User: The target is a GNAT family protein from Micrococcaceae: MEVLHAATRHVFTSMQQVDRFEGQTREDNIAMRRTFLKCGWVKEAHYREGWPVEGGEPLASVAYAILRRDWETGRTTTFVWEDLVL
The starting design is a 91-residue minibinder: MRRFRLYLPDDVAQLIEEFDEAIRRGDDPAALRAKRALLAAFESAEDEENFRRALARRPAEGKYPPDDETRRLQADLIRFLKRILRERPAR

This is the structural model for those sequences.
């Protein structure tokens, strides 16, 4: 938690070319997912069966990111997960 | 307009939580063990061959190969994290 916050601050203060800071974890890594969220990161992708598990059913891979503009403003740019209805 | 995707060893997240939890409860021996493990993990991630192996083990979905700039940015971040961990007292 504190480490990811420090990493995010370092990226946006020291790497001015970076507009998106991204990470990925397995869907059942609740601790990492909570850490992402507490640091202002947003879930952006859910890859069904994207993470093979030895001896078990594959799990989803989930991707999170934080935008420079959101870090600078304290806001959260969001999107609608629901897709087009056919 | 650059994306920076962090590719760290799979167990780094667990070590971060162990370190932060040990700090919160004032368990100096546990904090020191977790800090040493984190520093070792970051040092291993700086090695080009270990980084390549760790990247190859990641699932393909959502993965894209890091370019030279991304590799430099990750090296910079790891150096920074190692520094703040070393400057942070166990207690």
């Amino acid at each position: 938690m504190e480490v990811l916050h420090a990493a995010t601050r370092h990226v946006f203060t020291s790497m001015q070319q970076v507009d998106r800071f991204e990470g990925q974890t397995r869907e059942d890594n609740i601790a990492m997912r909570r850490t992402f969220l507490k640091c202002g990161w947003v879930k952006e992708a859910h890859y069904r069966e994207g993470w093979p598990v030895e001896g078990g059913e594959p799990l989803a891979s989930v991707a999170y990111a934080i935008l420079r503009r959101d870090w600078e403003t304290g806001r959260t740019t969001t999107f609608v997960w629901e897709d087009l209805v056919l | 307009m650059r994306r920076f995707r962090l590719y760290l060893p799979d167990d780094v997240a667990q070590l971060i939580e162990e370190f932060d939890e040990a700090i919160r409860r004032g368990d100096d021996p546990a904090a020191l063990r977790a800090k040493r493990a984190l520093l070792a993990a970051f040092e291993s991630a700086e090695d080009e061959e270990n980084f390549r192996r760790a990247l190859a083990r990641r699932p393909a979905e959502g993965k894209y190969p890091p370019d030279d700039e991304t590799r430099r940015l990750q090296a910079d971040l790891i150096r920074f994290l190692k520094r703040i961990l070393r400057e942070r007292p166990a207690r």
Where do they meet?

Expert: The binder's first strand pairs with the target's backbone from Q17 to E22, laying F4 against target V11, M15, V18 and F21. Binder helix 4 runs along the target helix carrying V3, A6, A7 and H10. Binder helix 1 reaches the target's N-terminus and its A31 and M32, while a binder loop meets target Y47 and W51. All structures and binding effects here are computed, not measured.

User: What does M1F/L77V/L81F do to the binder?

Expert: The modelled interface deteriorates sharply. L77 nestles against target A7, H10, V11 and F21, whereas the shorter valine only grazes V11 and M15, probably leaving a hydrophobic gap. F81 keeps leucine's partners, and F1 rests on target D19 and R20.

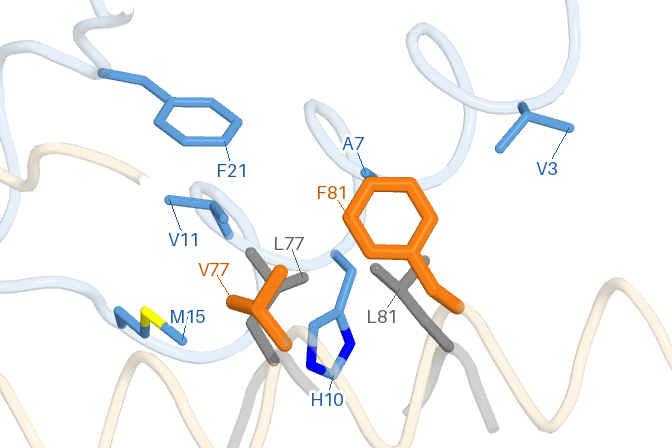
L77V and L81F near target V3, A7, V11 and F21, with old side chains gray, new ones orange and target residues blue. The close-ups each come from a single predicted structure, whose polar contacts are dashed; the text counts only contacts that most of the models share.

User: And M1R/E17R/D20S?

Expert: This candidate scores far below the parent sequence, and its pose shifts. R17 trades glutamate's hydrogen bond to target T35 for one to N29, and R1 bonds to the target's Q16 backbone. S20 loses aspartate's bonds to the backbone of target M1 and E2, which may loosen helix 1.

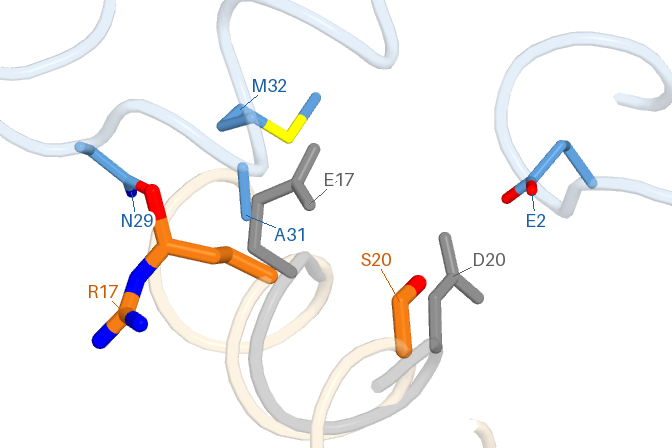
E17R and D20S near target E2, N29, A31 and M32, with the old binder laid onto the new pose.

User: How about R2E/E17Q/L77R?

Expert: It is predicted to bind much worse. No reliable pose emerges, so there are no new contacts to read. Forcing a charged arginine into leucine's place beside target V11 and F21 is a plausible cause.

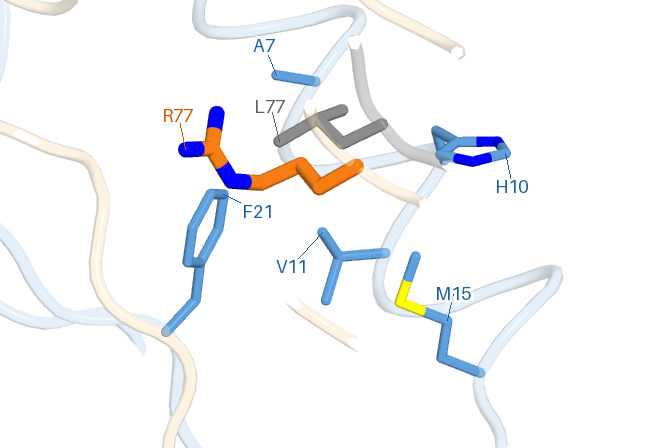
L77R beside target A7, H10, V11, M15 and F21.

User: What happens with Q14R/E17V/L85I?

Expert: Computed binding goes up, and this becomes the parent sequence. Q14 has no steady partner, but R14 forms a salt bridge with target D28 and leans on N29, despite target R26 nearby. V17 gives up the bond to target T35 and sits on A31 and M32, a nonpolar patch suited to valine. I85 only brushes target V3. Binder D10 also gains a salt bridge to target R26, so credit is hard to divide.

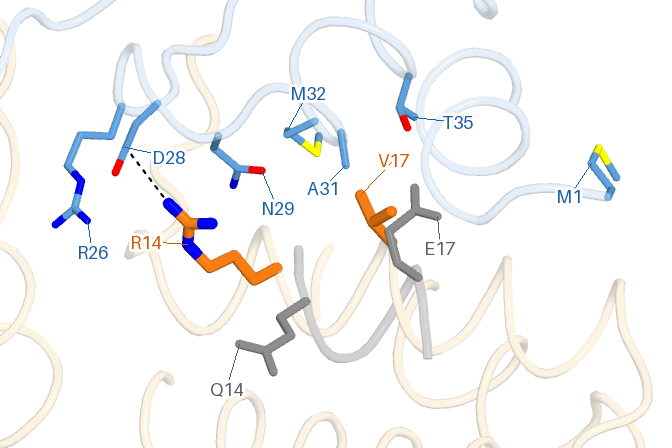
E17V and Q14R with target R26, D28, N29, A31, M32 and T35.

User: Then D10V/R14H/D20N?

Expert: The modelled interface deteriorates badly, and the binder shifts. V10 and H14 lose the salt bridges to target R26 and D28, while N20 drops aspartate's bond to the target's V3 backbone. Helix 1 seems to lose its polar anchors at both ends.

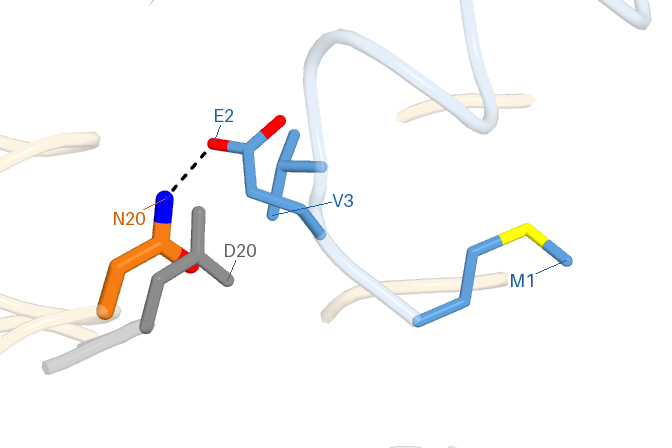
D20N beside target M1, E2 and V3.

User: What about D20K/F80Y/R88L?

Expert: It scores below the parent sequence. K20 turns a like-charge pairing with target E2 into a salt bridge, but loses the hold on target V3, which may matter more. Y80 still covers target A6 and H10, and L88 has no steady partner. Binder D10 also loses its salt bridge.

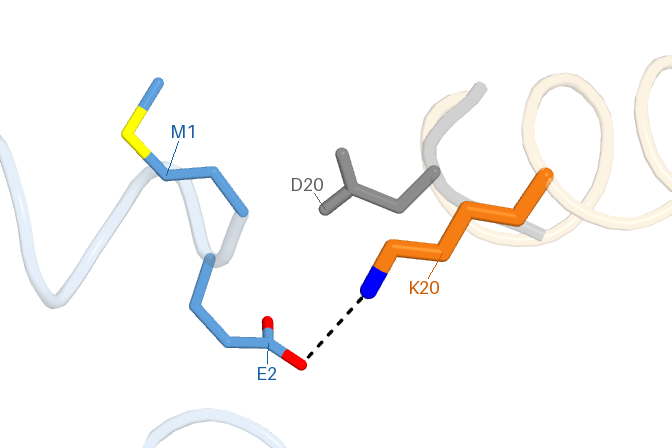
D20K near target M1 and E2, with the old binder laid onto the new pose.

User: And R2E/D20N/R88D?

Expert: Computed binding goes down steeply. Binder E2 keeps its backbone pairing but loses arginine's contact with target V18. N20 bonds to target E2 instead of the V3 backbone, and D88 touches target M1. These modest changes don't fully explain so large a drop.

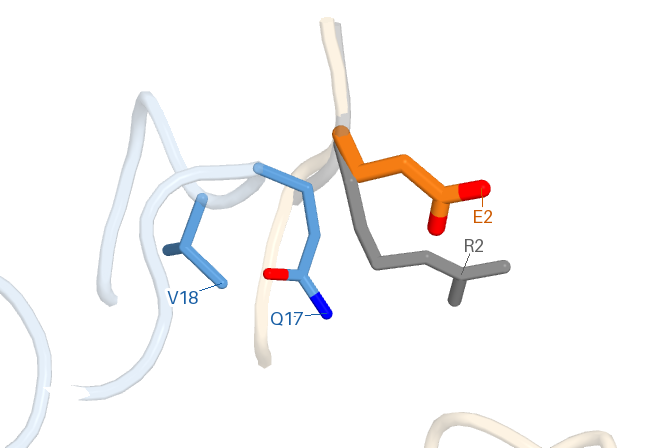
R2E beside target Q17 and V18.

User: How does F4Y/R14Q/L77A fare?

Expert: The candidate is predicted to bind far worse. The strand slips, with Y4 pairing with target Q17 and D19 rather than R20 and E22. The added hydroxyl may fit poorly in phenylalanine's hydrophobic pocket. Meanwhile, A77 is too short to reach target F21, and Q14 loses the salt bridge to target D28.

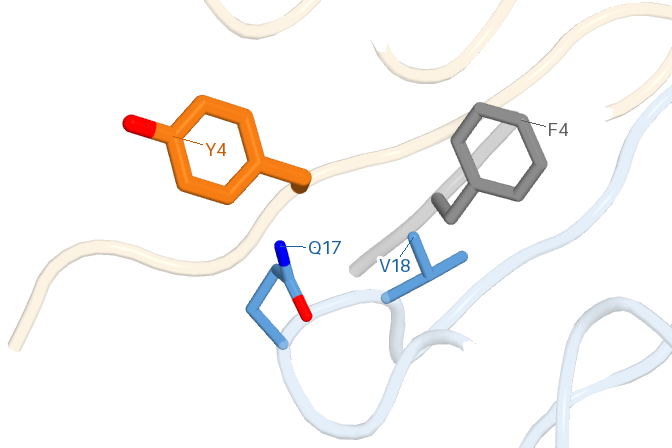
F4Y near target Q17 and V18, with the old binder laid onto the new pose.

User: What of E61V/L77P/F80K?

Expert: It scores far below the parent sequence, with no dependable pose. Proline likely disrupts helix 4, and lysine puts charge where F80 covers target A6 and H10. Whether V61 keeps glutamate's contact with target Y47 is unknown.

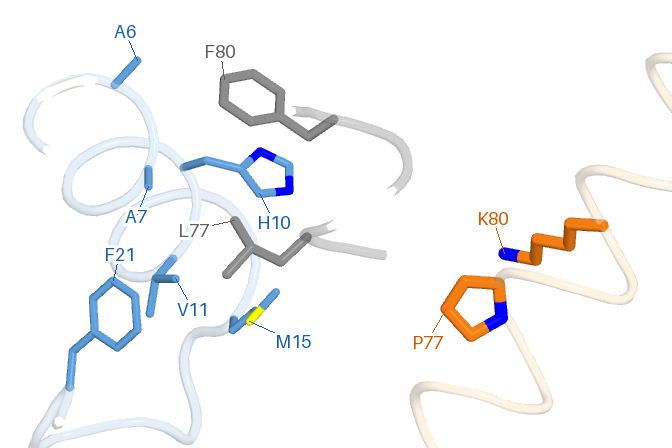
L77P and F80K near target A6, H10, V11 and F21, with the variant laid onto the earlier pose.

User: And A13L/I84Y/P89V?

Expert: The modelled interface improves, and all three swaps carry forward. L13 keeps alanine's contact with target M32 and extends to T25. Where I84 only skims target A6, Y84 lies across M1, V3 and A6 and hydrogen-bonds to the M1 backbone. Both larger side chains plausibly fill unused space, while V89 has no steady partner. Binder D10 exchanges its salt bridge for hydrogen bonds to target T25, N29 and the R26 backbone.

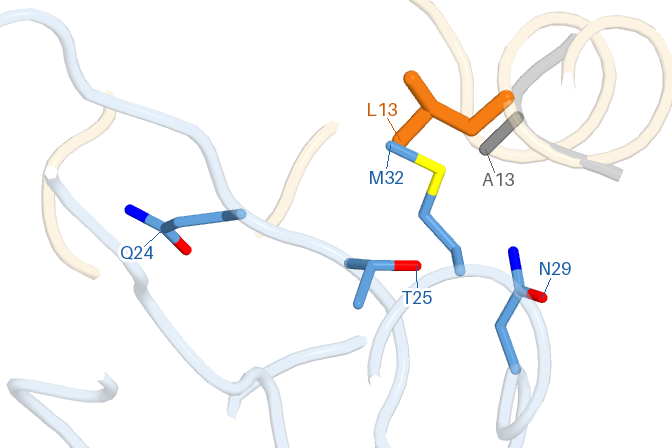
A13L among target Q24, T25, N29 and M32.

User: What does D10E/R57F/K63R change?

Expert: Computed binding holds about level, so the parent sequence stays. E10 preserves aspartate's hydrogen bonds, and R63 stays off the target. F57 gains contact with target W51, but binder P59 loses its own, perhaps cancelling any benefit.

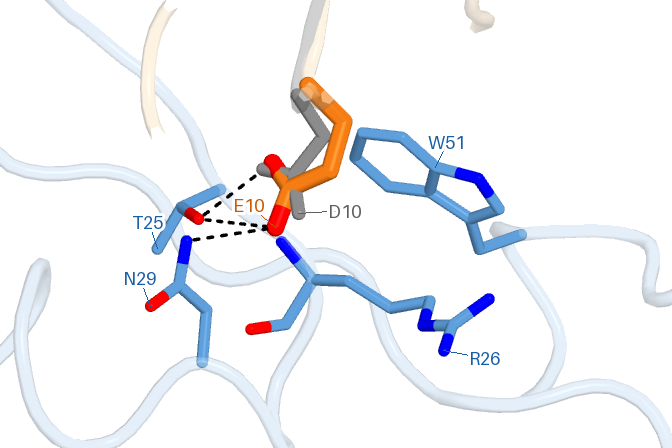
D10E with target T25, R26, N29 and W51.

User: And M1F/D10R/A60K?

Expert: This one is predicted to bind much worse, in a shifted pose. R10 still touches target W51 but loses the bonds to T25, R26 and N29, suggesting that this site prefers an acceptor to a positively charged donor. F1 loses contact with target D19, and K60 finds no partner.

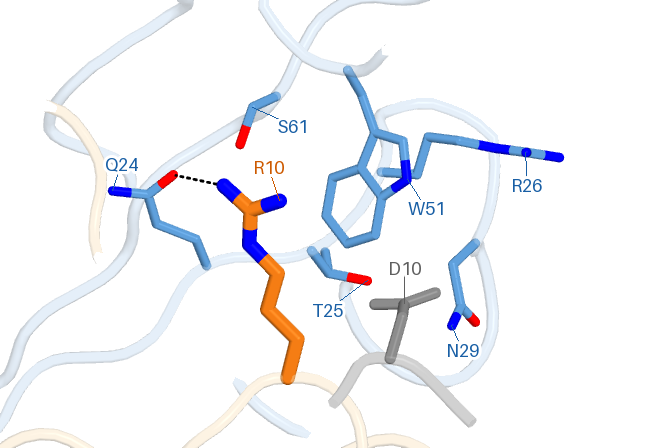
D10R near target T25, R26, N29 and W51.

User: How about L6N/R24L/L77N?

Expert: Computed binding goes down. N6 keeps its backbone bond to target E22, but both asparagines lose leucine's contact with target F21, whose ring probably prefers nonpolar neighbors. L24 also forfeits a salt bridge to target E2.

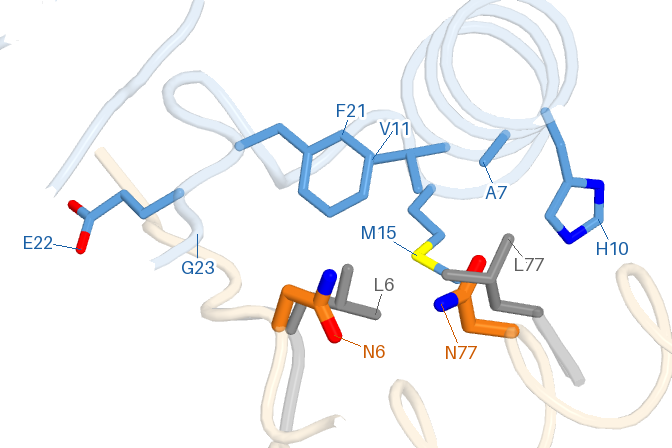
L77N and L6N near target A7, V11, F21 and E22.

User: What about D10E/L32R/L73Q?

Expert: The modelled interface is essentially unchanged, and the swaps are not kept. E10 again maintains aspartate's bonds, and binder R32 makes no steady contact. Q73 rests on target M15 as leucine does, so this spot appears to tolerate a polar side chain.

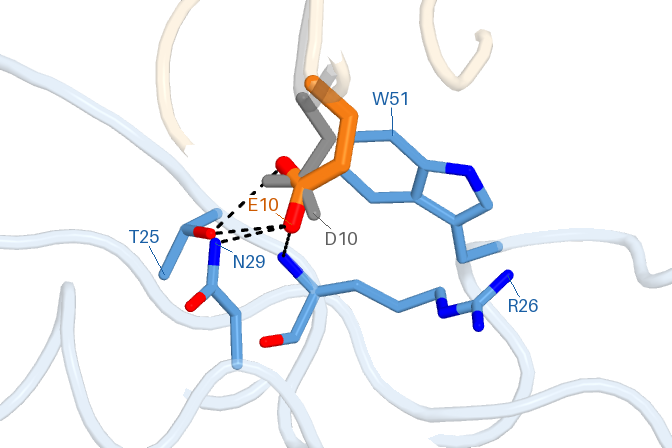
D10E beside target T25, R26, N29 and W51.

User: And R58Y/F80L/Y84I?

Expert: The candidate scores below the parent sequence. L80 keeps target H10 but loses A6. I84 keeps target A6 but loses M1, V3 and the backbone bond. The rings seem to cover this surface better. Y58, like arginine, only grazes target Q24.

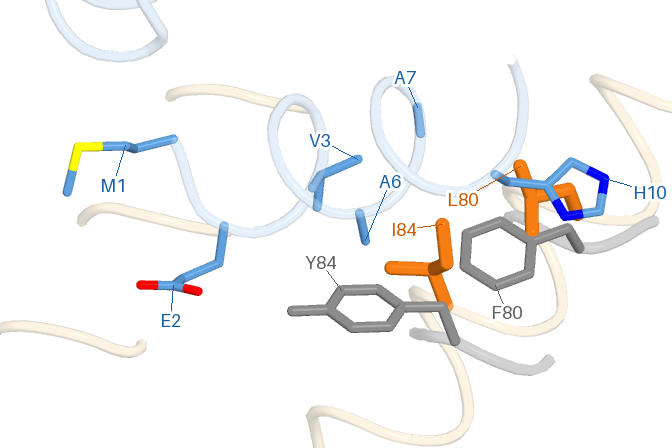
Y84I and F80L along target M1, V3, A6 and H10.

User: What comes of R3Y/D20N/L73I?

Expert: The modelled interface deteriorates greatly. Y3 abandons arginine's salt bridge with target E22 for contact with R20, and neighboring binder F4 loses target V11 and M15. I73 still meets target M15, and N20 here retains the bond to target V3. A disturbed strand may therefore be responsible, though no swap is isolated.

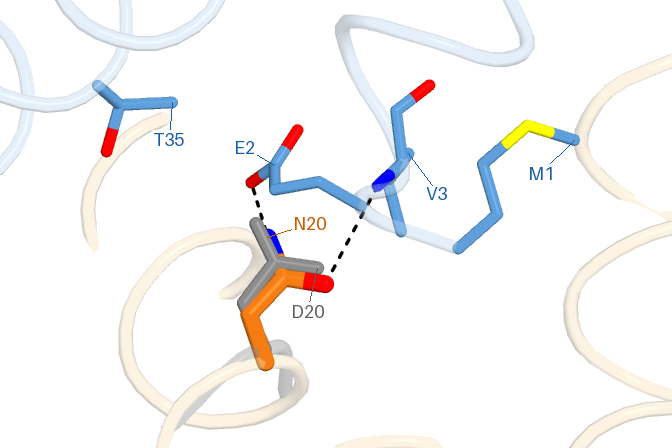
D20N near target M1, E2 and V3.

User: And R3I/F4T/F80L?

Expert: Computed binding goes down a long way. I3 cannot form the salt bridge to target E22. T4 keeps the backbone pairing but misses target M15, probably underfilling the pocket, and L80 again loses target A6.

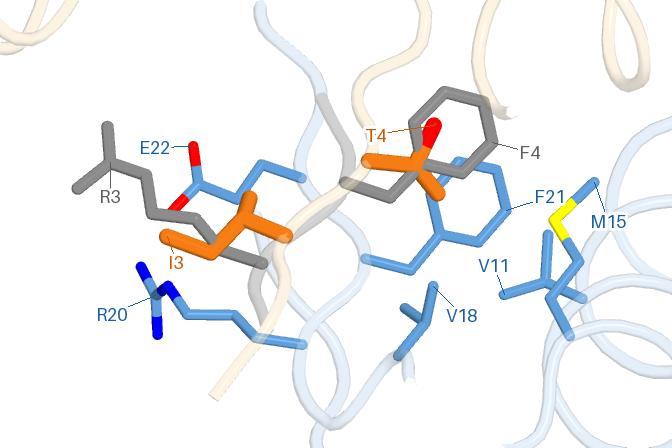
F4T and R3I against target V11, M15, V18, R20, F21 and E22.

User: What does M1G/D10E/A45V do?

Expert: It is predicted to bind better and becomes the parent sequence. E10 keeps the bonds to target T25 and N29 and presses against T25, though the R26 backbone bond goes. G1 loosens contact with target D19, V45 stays off the target, and binder L81 gains contact with target V3. Since D10E also appears in candidates that stay level, the contacts leave this gain largely unexplained.

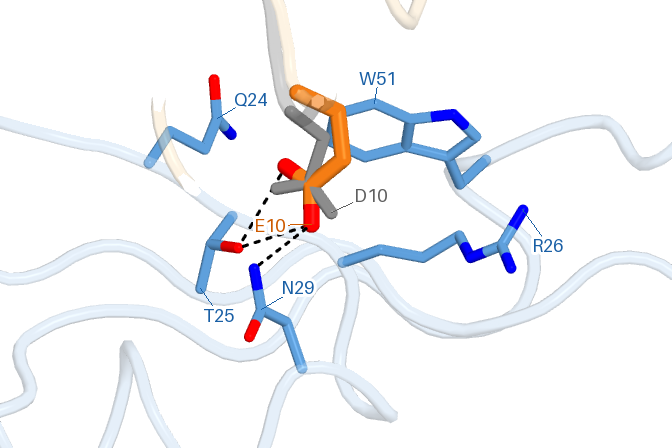
D10E among target Q24, T25, R26, N29 and W51.

User: Which design is best overall?

Expert: The one carrying M1G/D10E/A13L/Q14R/E17V/A45V/I84Y/L85I/P89V, which has a confidently modelled interface and is predicted to bind far better than the start: GRRFRLYLPEDVLRLIVEFDEAIRRGDDPAALRAKRALLAAFESVEDEENFRRALARRPAEGKYPPDDETRRLQADLIRFLKRYIRERVAR

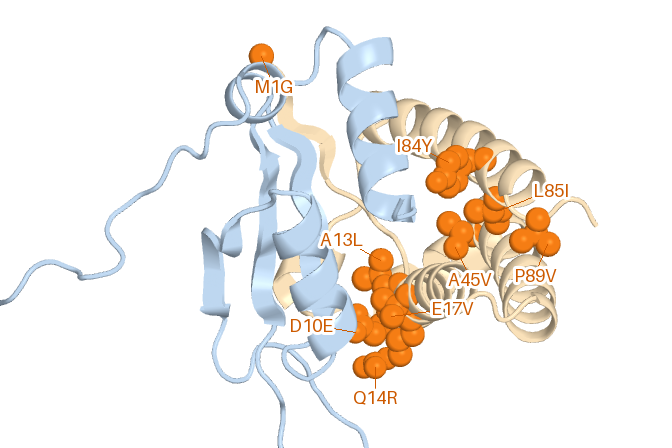
The final complex, with the target pale blue, the binder pale orange and side chains that differ from the start as orange spheres.

User: So what does this target want from a binder?

Expert: Because swaps come in groups, each preference is an inference. The predictions favor a strand paired with target Q17 to E22, with arginines at binder positions 2 and 3. Binder F4, L6 and L77 supply hydrophobic bulk around target V11 and F21. Along the target's first helix, they favor binder F80, L81 and Y84, the tyrosine also bonding to the target's M1 backbone.

On binder helix 1, they favor an acid at 10 for target T25 and N29, arginine at 14 for target D28, nonpolar side chains at 13 and 17 for target M32, and aspartate at 20 for the target's N-terminal backbone.

They disfavor smaller, polar, charged or helix-breaking replacements for binder L77, tyrosine or threonine at 4, valine or arginine at 10, and smaller side chains at 80 and 84. Every candidate replacing binder D20 also scores below its parent sequence, even when the swap relieves the like-charge pairing with target E2.